# Nanobody substitutions against a Bacillaceae anti-anti-sigma factor

The target was an anti-anti-sigma factor from Bacillaceae, with the sequence: MSIKMSDEQIGVNHTTVFVEGELDIFTIETLIEKIDRLSVTRCNVNLDGVTFIDSSGIGLLIRKVMDWKEEGRILTISDMQPVVYEVMEEMGAFIILEEVYSQ

The starting nanobody, numbered sequentially rather than by an antibody scheme, was: QVQLQESGGGVVGPGGSLRLACAFSGRTSILKAVAWFRQTPGEERDFVAAIELSSGSTSYGDFVEGRFTITRDNAKNTVNLQMNFLKPEDTADYYCAAGAMIGPNIIPAYWGQGTQVTVSS

Here is the predicted structure of the unmutated complex.
Amino acid sequence: MSIKMSDEQIGVNHTTVFVEGELDIFTIETLIEKIDRLSVTRCNVNLDGVTFIDSSGIGLLIRKVMDWKEEGRILTISDMQPVVYEVMEEMGAFIILEEVYSQ
Amino acid sequence: QVQLQESGGGVVGPGGSLRLACAFSGRTSILKAVAWFRQTPGEERDFVAAIELSSGSTSYGDFVEGRFTITRDNAKNTVNLQMNFLKPEDTADYYCAAGAMIGPNIIPAYWGQGTQVTVSS
């Protein structure tokens, strides 16, 4: 299984990464490595092309959000297909993300 | 599982008013926020306004400048956008969106089909 990614510079230190495919234990590291190579201070991960996410994908993505916050950087997520939204809601992901961003 | 339907778009002169409505149905208990976005051809969707469903807390895009008001009708599962003092630059397709709210930012997962607002002299 693989994912496709592309990125678009929104501003000088602001990039959006577009992800297509399934985010699970087999593919999440590809996204994390992409994010780790970025030098920008703000990145948004657009999930509109993501058709499936599991607990491993959610957990590692949230961990990266928290890591960026500790580094003084901002990693956000946007746009979800309903099936992905529902899994993230069931996992309590939005409660965690709200706490991270409210600090 | 969630359906959104916009209504209330139309044509109005500068300085006029319109009231948009977004009706949401289905598994609405998973929704935390409802918002309005707008889009002109060839551009990305711009955030207009959002309301957090549990608290009633609202937020607005900078270009709104106090001219629009988002409200919720609890009895009807409807969110309204009252738009006053409309300008030609407000001409766009207006979309209702729903999903989560993280701080001032909505994370939309469900979208309506849009309603056109045209402001022309």

All structures and binding effects described here came from computation, and none was measured.

1. A109I, in CDR3, gave a far poorer predicted binder than the starting design. The binder's Ala109 had rested its methyl group against Tyr85, a helical residue of the target, and with isoleucine the complex could no longer be modelled reliably. Both side chains are nonpolar, so the likely problem was size: a snug fit beside an aromatic ring may leave no room for a branched chain. The starting sequence remained the working design.

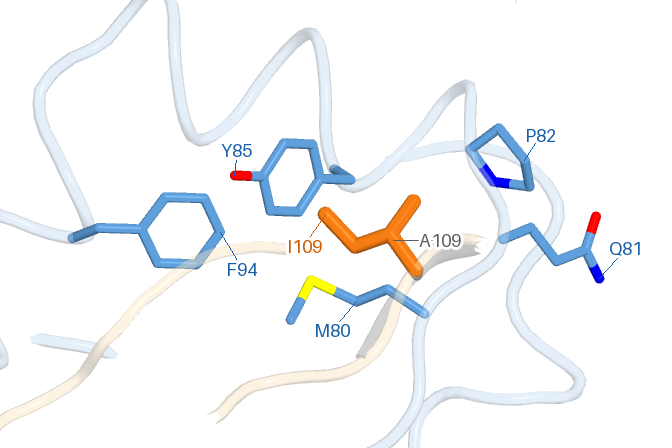
A109I laid onto the earlier design's pose near target Met80, Pro82, Tyr85 and Phe94, with the old side chain in gray, the new one in orange and target residues in blue. Throughout, dashed lines are the polar contacts of just the one model drawn; some don't hold up in repeat predictions, and the text doesn't count them.

2. G99A, also in CDR3, was predicted to destabilize the complex severely. The backbone of the binder's Gly99 had formed a hydrogen bond with target Tyr85, and the alanine variant had no dependable binding geometry. Glycine allows a very close approach and can adopt backbone angles that are costly for other residues. A single methyl group could have spoiled either property, and glycine was kept.

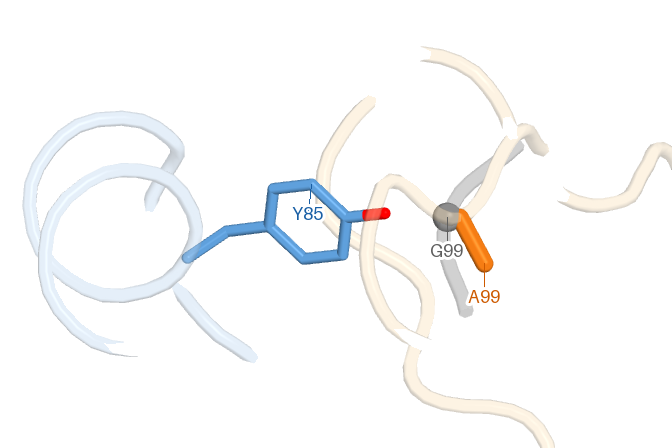
G99A laid onto the earlier design's pose, beside target Tyr85.

3. L31N, in CDR1, was computed to be unfavorable and was not kept. The binder's Leu31 had only grazed target Tyr85, yet with asparagine the nanobody's placement became uncertain. So marginal a contact did not readily explain the result. One possibility was that a nonpolar side chain here helped to hold the binder's loops in shape, a job that a polar amide would do poorly.

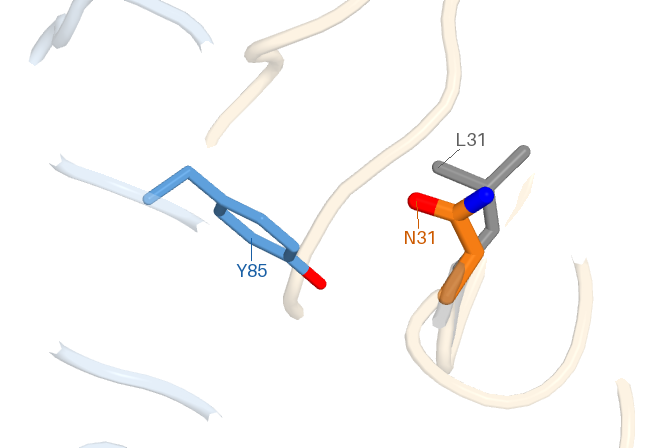
L31N shown with target Tyr85.

4. Y110R, in CDR3, was computed to be highly unfavorable. The binder's Tyr110 had lain against target Pro82 and Tyr85 while hydrogen bonding to Glu86, and no trustworthy model of the complex emerged with arginine. Although arginine could in principle pair with the glutamate, its flexible, charged chain was probably a poor replacement for a flat ring on the proline and tyrosine surface. Tyrosine stayed in the working design.

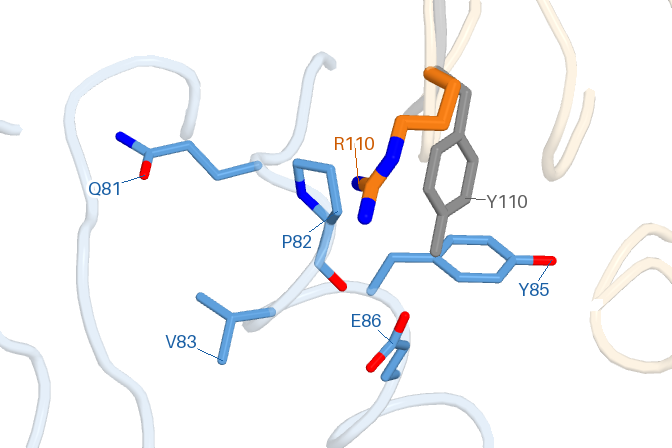
Y110R laid onto the earlier design's pose, near target Pro82, Tyr85 and Glu86.

5. A109V made the nanobody a much poorer predicted binder and was discarded. As with isoleucine, the close fit of the binder's Ala109 against target Tyr85 gave way to an uncertain arrangement of the two proteins. Valine is smaller than isoleucine but also branches right next to the backbone, which suggested that even modest bulk was too much at this spot.

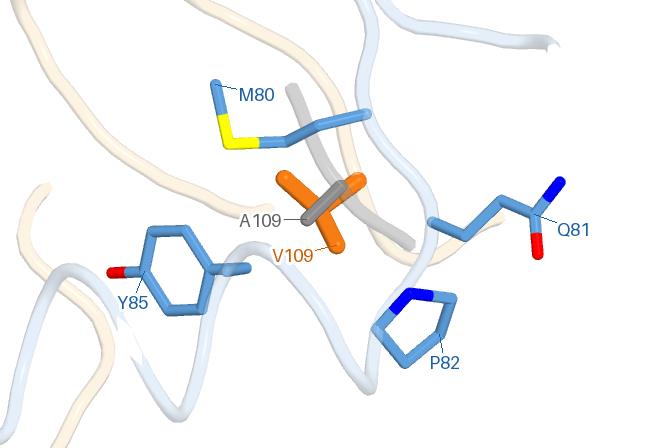
A109V shown with target Met80, Gln81, Pro82 and Tyr85.

6. G99I was predicted to be strongly destabilizing. The variant yielded no reliable complex in which to look for the backbone hydrogen bond from the binder's Gly99 to target Tyr85. A large nonpolar group might seem a natural partner for a tyrosine ring, but after the alanine result it appeared more likely to obstruct the backbone's approach. Glycine was retained.

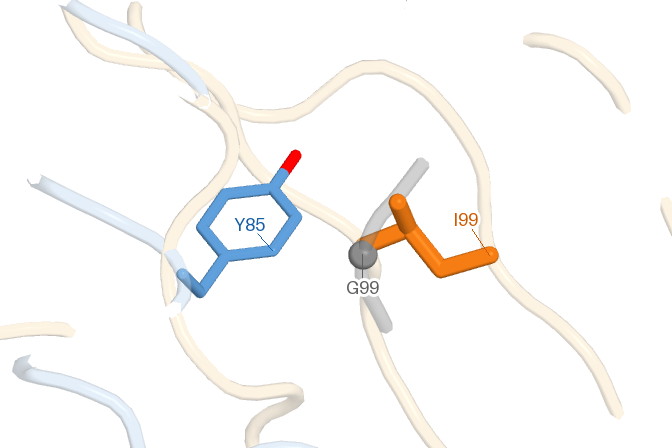
G99I laid onto the earlier design's pose, next to target Tyr85.

7. I102R, in CDR3, produced a far poorer predicted binder. The binder's Ile102 had nestled against Leu97 and Tyr101 on a helical stretch of the target, whereas the arginine variant could not be positioned with confidence. Arginine probably brought a charge that is costly to bury onto a hydrophobic patch, and the nearby target Glu98 apparently offered too little compensation. The working design kept isoleucine.

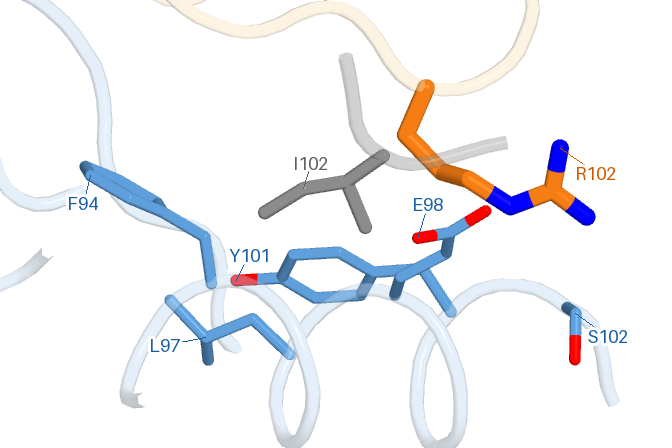
I102R shown with target Phe94, Leu97, Glu98 and Tyr101.

8. P104D, in CDR3, was predicted to stabilize the complex, and the variant became the working design. Neither the binder's original proline nor the new aspartate made a persistent contact with the target, so the contacts did not account for the gain. Removing the proline ring may have let the loop settle differently, and aspartate is well suited to exposed turns, but that explanation remained a guess.

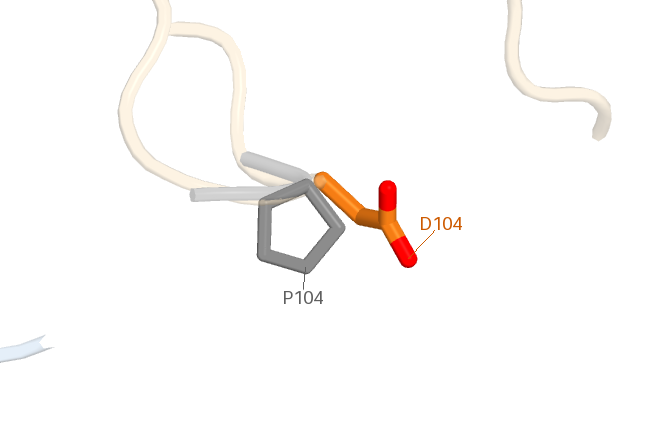
P104D, with no target residue near enough to be drawn.

9. G99Q was computed to be very unfavorable relative to the new working design and was dropped. Where the binder's Gly99 had offered its backbone to target Tyr85, glutamine left the binding mode unresolved. Its side chain is polar, flexible and able to form hydrogen bonds of its own, yet the outcome resembled those of alanine and isoleucine. This pointed to the presence of a side chain, whatever its polarity, as the difficulty.

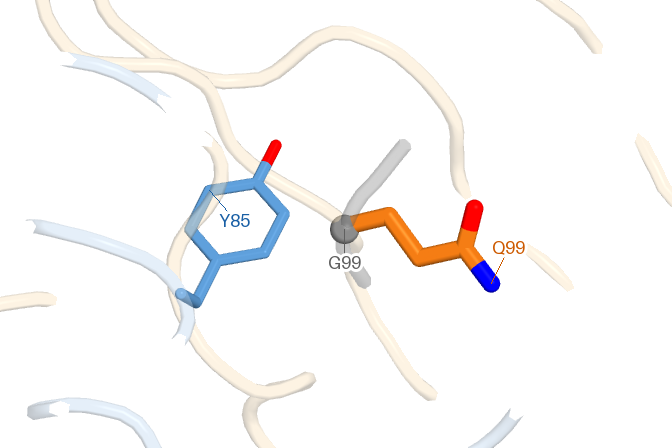
G99Q laid onto the earlier design's pose, with target Tyr85 alongside.

10. P108T, in CDR3, gave a better predicted binder and joined P104D in the working design. The binder's Pro108 had made a backbone-to-backbone hydrogen bond with Met80, in a loop of the target. Threonine preserved that bond and added one to the neighboring target Asp79, whose carboxylate is a good partner for a hydroxyl group.

Other CDR3 contacts shifted as well. The binder's Asn105 now lay against target Thr76 and hydrogen bonded to the backbone of Ile77, both in a strand. Meanwhile, the binder's Ala100 lost its packing against target Tyr85, Gly103 its backbone hydrogen bond to target Glu98, and Ile107 its contact with target Ser78. The gain probably reflected the balance of this whole adjustment and could not be assigned to the Asp79 bond alone.

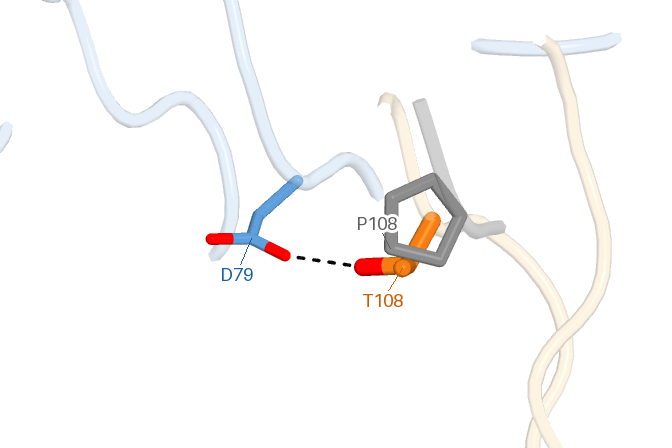
P108T shown with target Asp79.

11. G99L was predicted to destabilize the complex greatly, so the working design was unchanged. Once again, replacing the binder's Gly99, with its backbone hydrogen bond to target Tyr85, left no credible bound structure. Leucine branches farther from the backbone than isoleucine does, but moving the branch did not help. The adjustments elsewhere in CDR3 had apparently made this position no more accommodating.

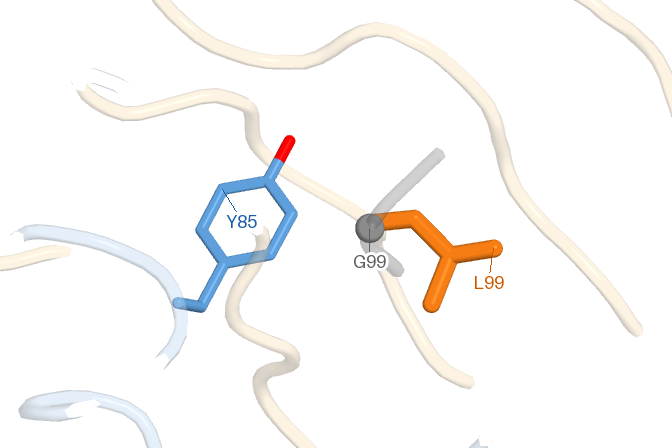
G99L laid onto the earlier design's pose, close to target Tyr85.

12. I30Y, in CDR1, resulted in a poorer predicted binder and was not carried forward. In the working design, the binder's Ile30 had packed against target Tyr85, Glu86 and Glu89, with a backbone hydrogen bond to Tyr85. Tyrosine kept that bond and the contacts with both glutamates, and it reached target Glu90 to pack and hydrogen bond there. However, it no longer packed against Tyr85. The likely lesson was that a hydrogen bond to a glutamate, for which water competes, did not repay the loss of nonpolar contact with the ring.

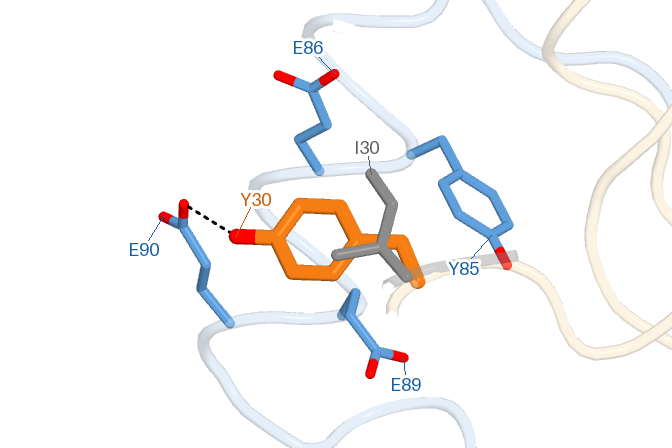
I30Y shown with target Tyr85, Glu86, Glu89 and Glu90.

13. G99V was computed to be strongly unfavorable and was set aside. With valine in place of the binder's Gly99, the model no longer settled on a bound arrangement, leaving the backbone hydrogen bond to target Tyr85 unconfirmed. Alanine, isoleucine, glutamine, leucine and valine had now all fared similarly. That pattern fitted either a lack of space or a backbone shape that needed glycine, without distinguishing between them.

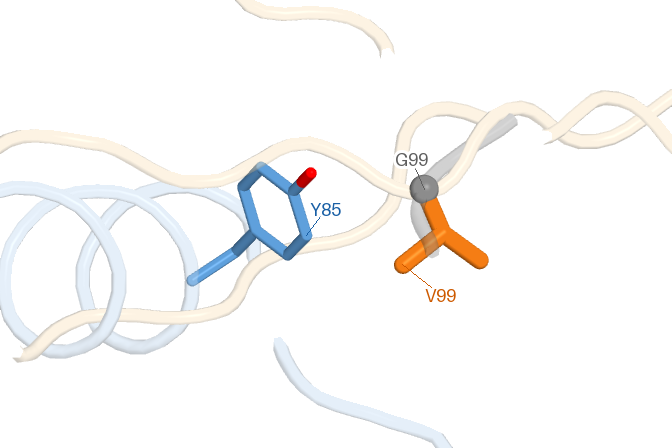
G99V laid onto the earlier design's pose, adjacent to target Tyr85.

14. K32R, in CDR1, was computed to be favorable and was added to the working design alongside P104D and P108T. The binder's Lys32 had formed a salt bridge with target Glu89. Arginine maintained the bridge and also packed against target Phe94. Its longer reach and flat guanidinium group plausibly suited a place where an acidic side chain lay near an aromatic one, allowing a new contact without sacrificing the charge pair.

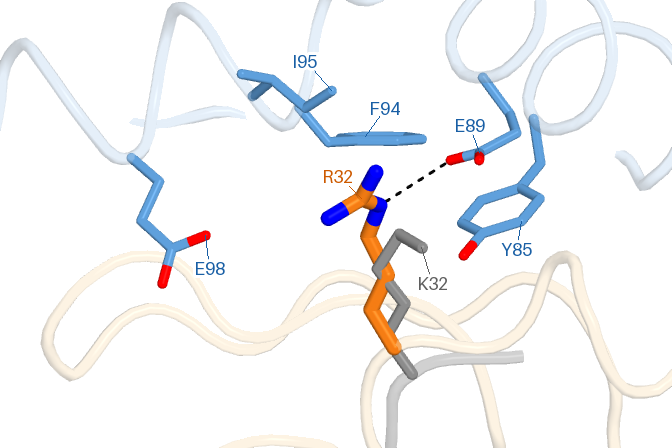
K32R shown with target Tyr85, Glu89, Phe94, Ile95 and Glu98.

15. Y110R, now made in the updated working design, again gave a much poorer predicted binder and was not kept. The binder's Tyr110 had still been covering target Pro82 and Tyr85 and hydrogen bonding to Glu86, and arginine again left the interface ill defined. The substitutions adopted in the meantime did not make up for the missing ring. The contrast with K32R suggested that arginine was useful where it extended an existing salt bridge, while a nearby acid was not in itself enough.

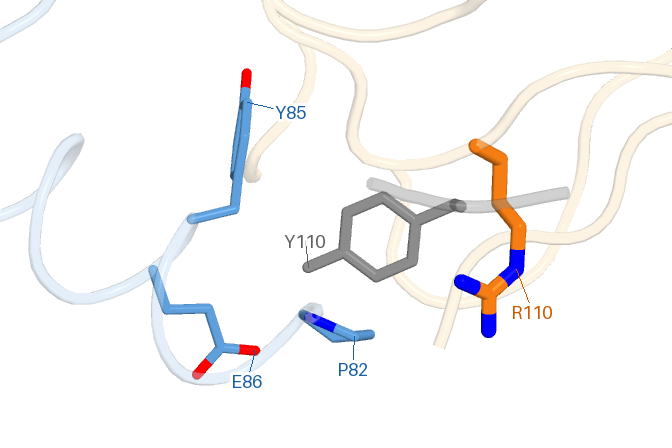
Y110R shown with target Pro82, Tyr85 and Glu86.

16. L31I was computed to be roughly neutral, and the working design kept leucine. Like the binder's Leu31, isoleucine made only glancing contact with target Tyr85. Taken with the earlier asparagine variant, this suggested that nonpolar character mattered more here than the exact shape of the side chain.

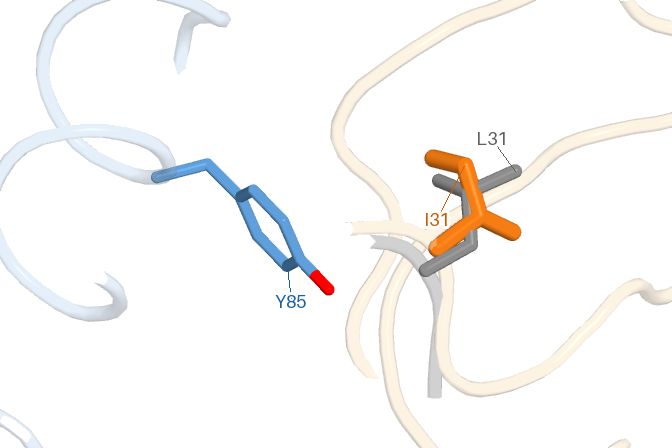
L31I shown beside target Tyr85.

17. V34I, in CDR1, left the predicted stability of the complex essentially unchanged and was not adopted. Neither the binder's Val34 nor its replacement had any lasting contact with the target. The extra carbon appeared to be tolerated, as might be expected of a conservative change away from the contact surface.

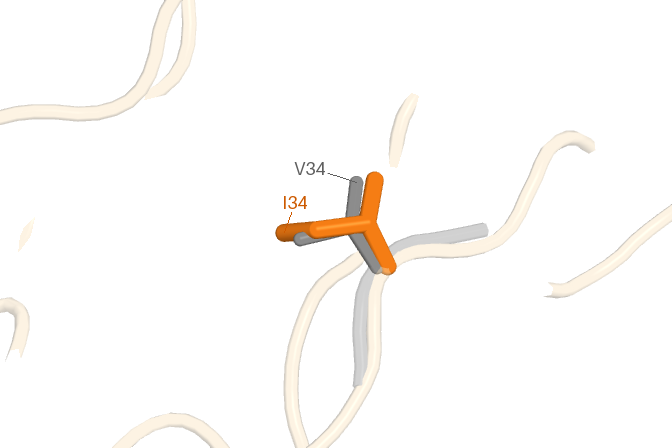
V34I, with no target residue close enough to appear.

18. Y110I was predicted to destabilize the complex substantially, and tyrosine was retained. The binder's Tyr110 had packed against target Pro82 and Tyr85 and hydrogen bonded to Glu86, whereas isoleucine merely brushed Pro82. Hydrophobicity alone therefore seemed insufficient. Together with the arginine variants, this suggested a need for tyrosine's broad ring and hydroxyl group, although their separate contributions were not tested.

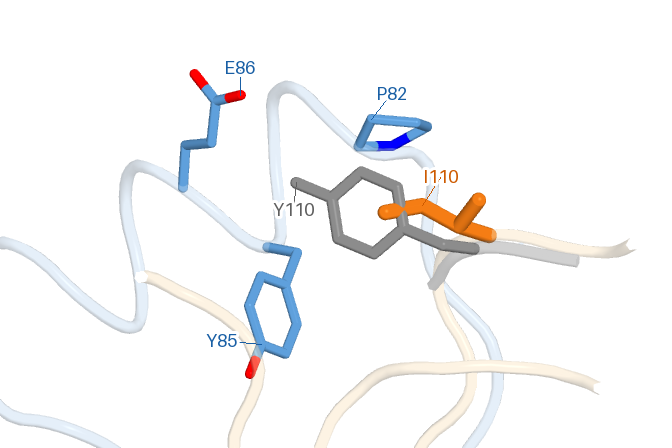
Y110I shown with target Pro82, Tyr85 and Glu86.

The best design overall carried K32R, P104D and P108T. It was a far better predicted binder than the starting nanobody, and its interface was modelled with confidence. Its sequence was: QVQLQESGGGVVGPGGSLRLACAFSGRTSILRAVAWFRQTPGEERDFVAAIELSSGSTSYGDFVEGRFTITRDNAKNTVNLQMNFLKPEDTADYYCAAGAMIGDNIITAYWGQGTQVTVSS

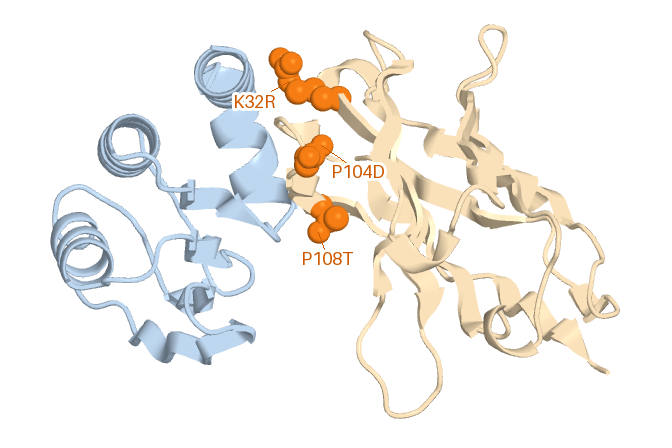
The whole final complex, with the target in pale blue, the binder in pale orange and the side chains changed by K32R, P104D and P108T as orange spheres.

The predictions favored a binder fitted closely around the target's Tyr85. On the binder, that meant glycine at 99 for the backbone hydrogen bond, a small alanine at 109 against the ring, and isoleucine at 30 to pack there while its backbone also bonded to Tyr85. Tyrosine was preferred at 110, where it spanned target Pro82, Tyr85 and Glu86. A nonpolar residue, either leucine or isoleucine, suited binder position 31.

Around the target's Phe94, the modelled interface relied mainly on nonpolar side chains. The binder's Ala100 and Ile107 lay against that ring, with Ile107 also reaching target Met80, while the binder's Ile102 covered target Phe94, Leu97, Glu98 and Tyr101. Polar groups were favored where they had a well-placed partner: the binder's Arg32 with target Glu89 and Phe94, and its Thr108 with target Asp79 and the Met80 backbone. The binder's Asn105 added contact with the target strand at Thr76 and Ile77. Aspartate was preferred to proline at binder position 104, for reasons the contacts did not reveal. The binder's Glu52 lay near the like-charged target Glu98, a possible liability that was never tested.

The predictions weighed against every side chain tried at binder position 99, branched bulk at 109, arginine on the hydrophobic patch at 102, asparagine at 31, and replacement of the tyrosine at 110 with arginine or isoleucine. Above all, they favored preserving the binder's packing and backbone hydrogen bonds at target Tyr85 over reaching for the glutamates around it.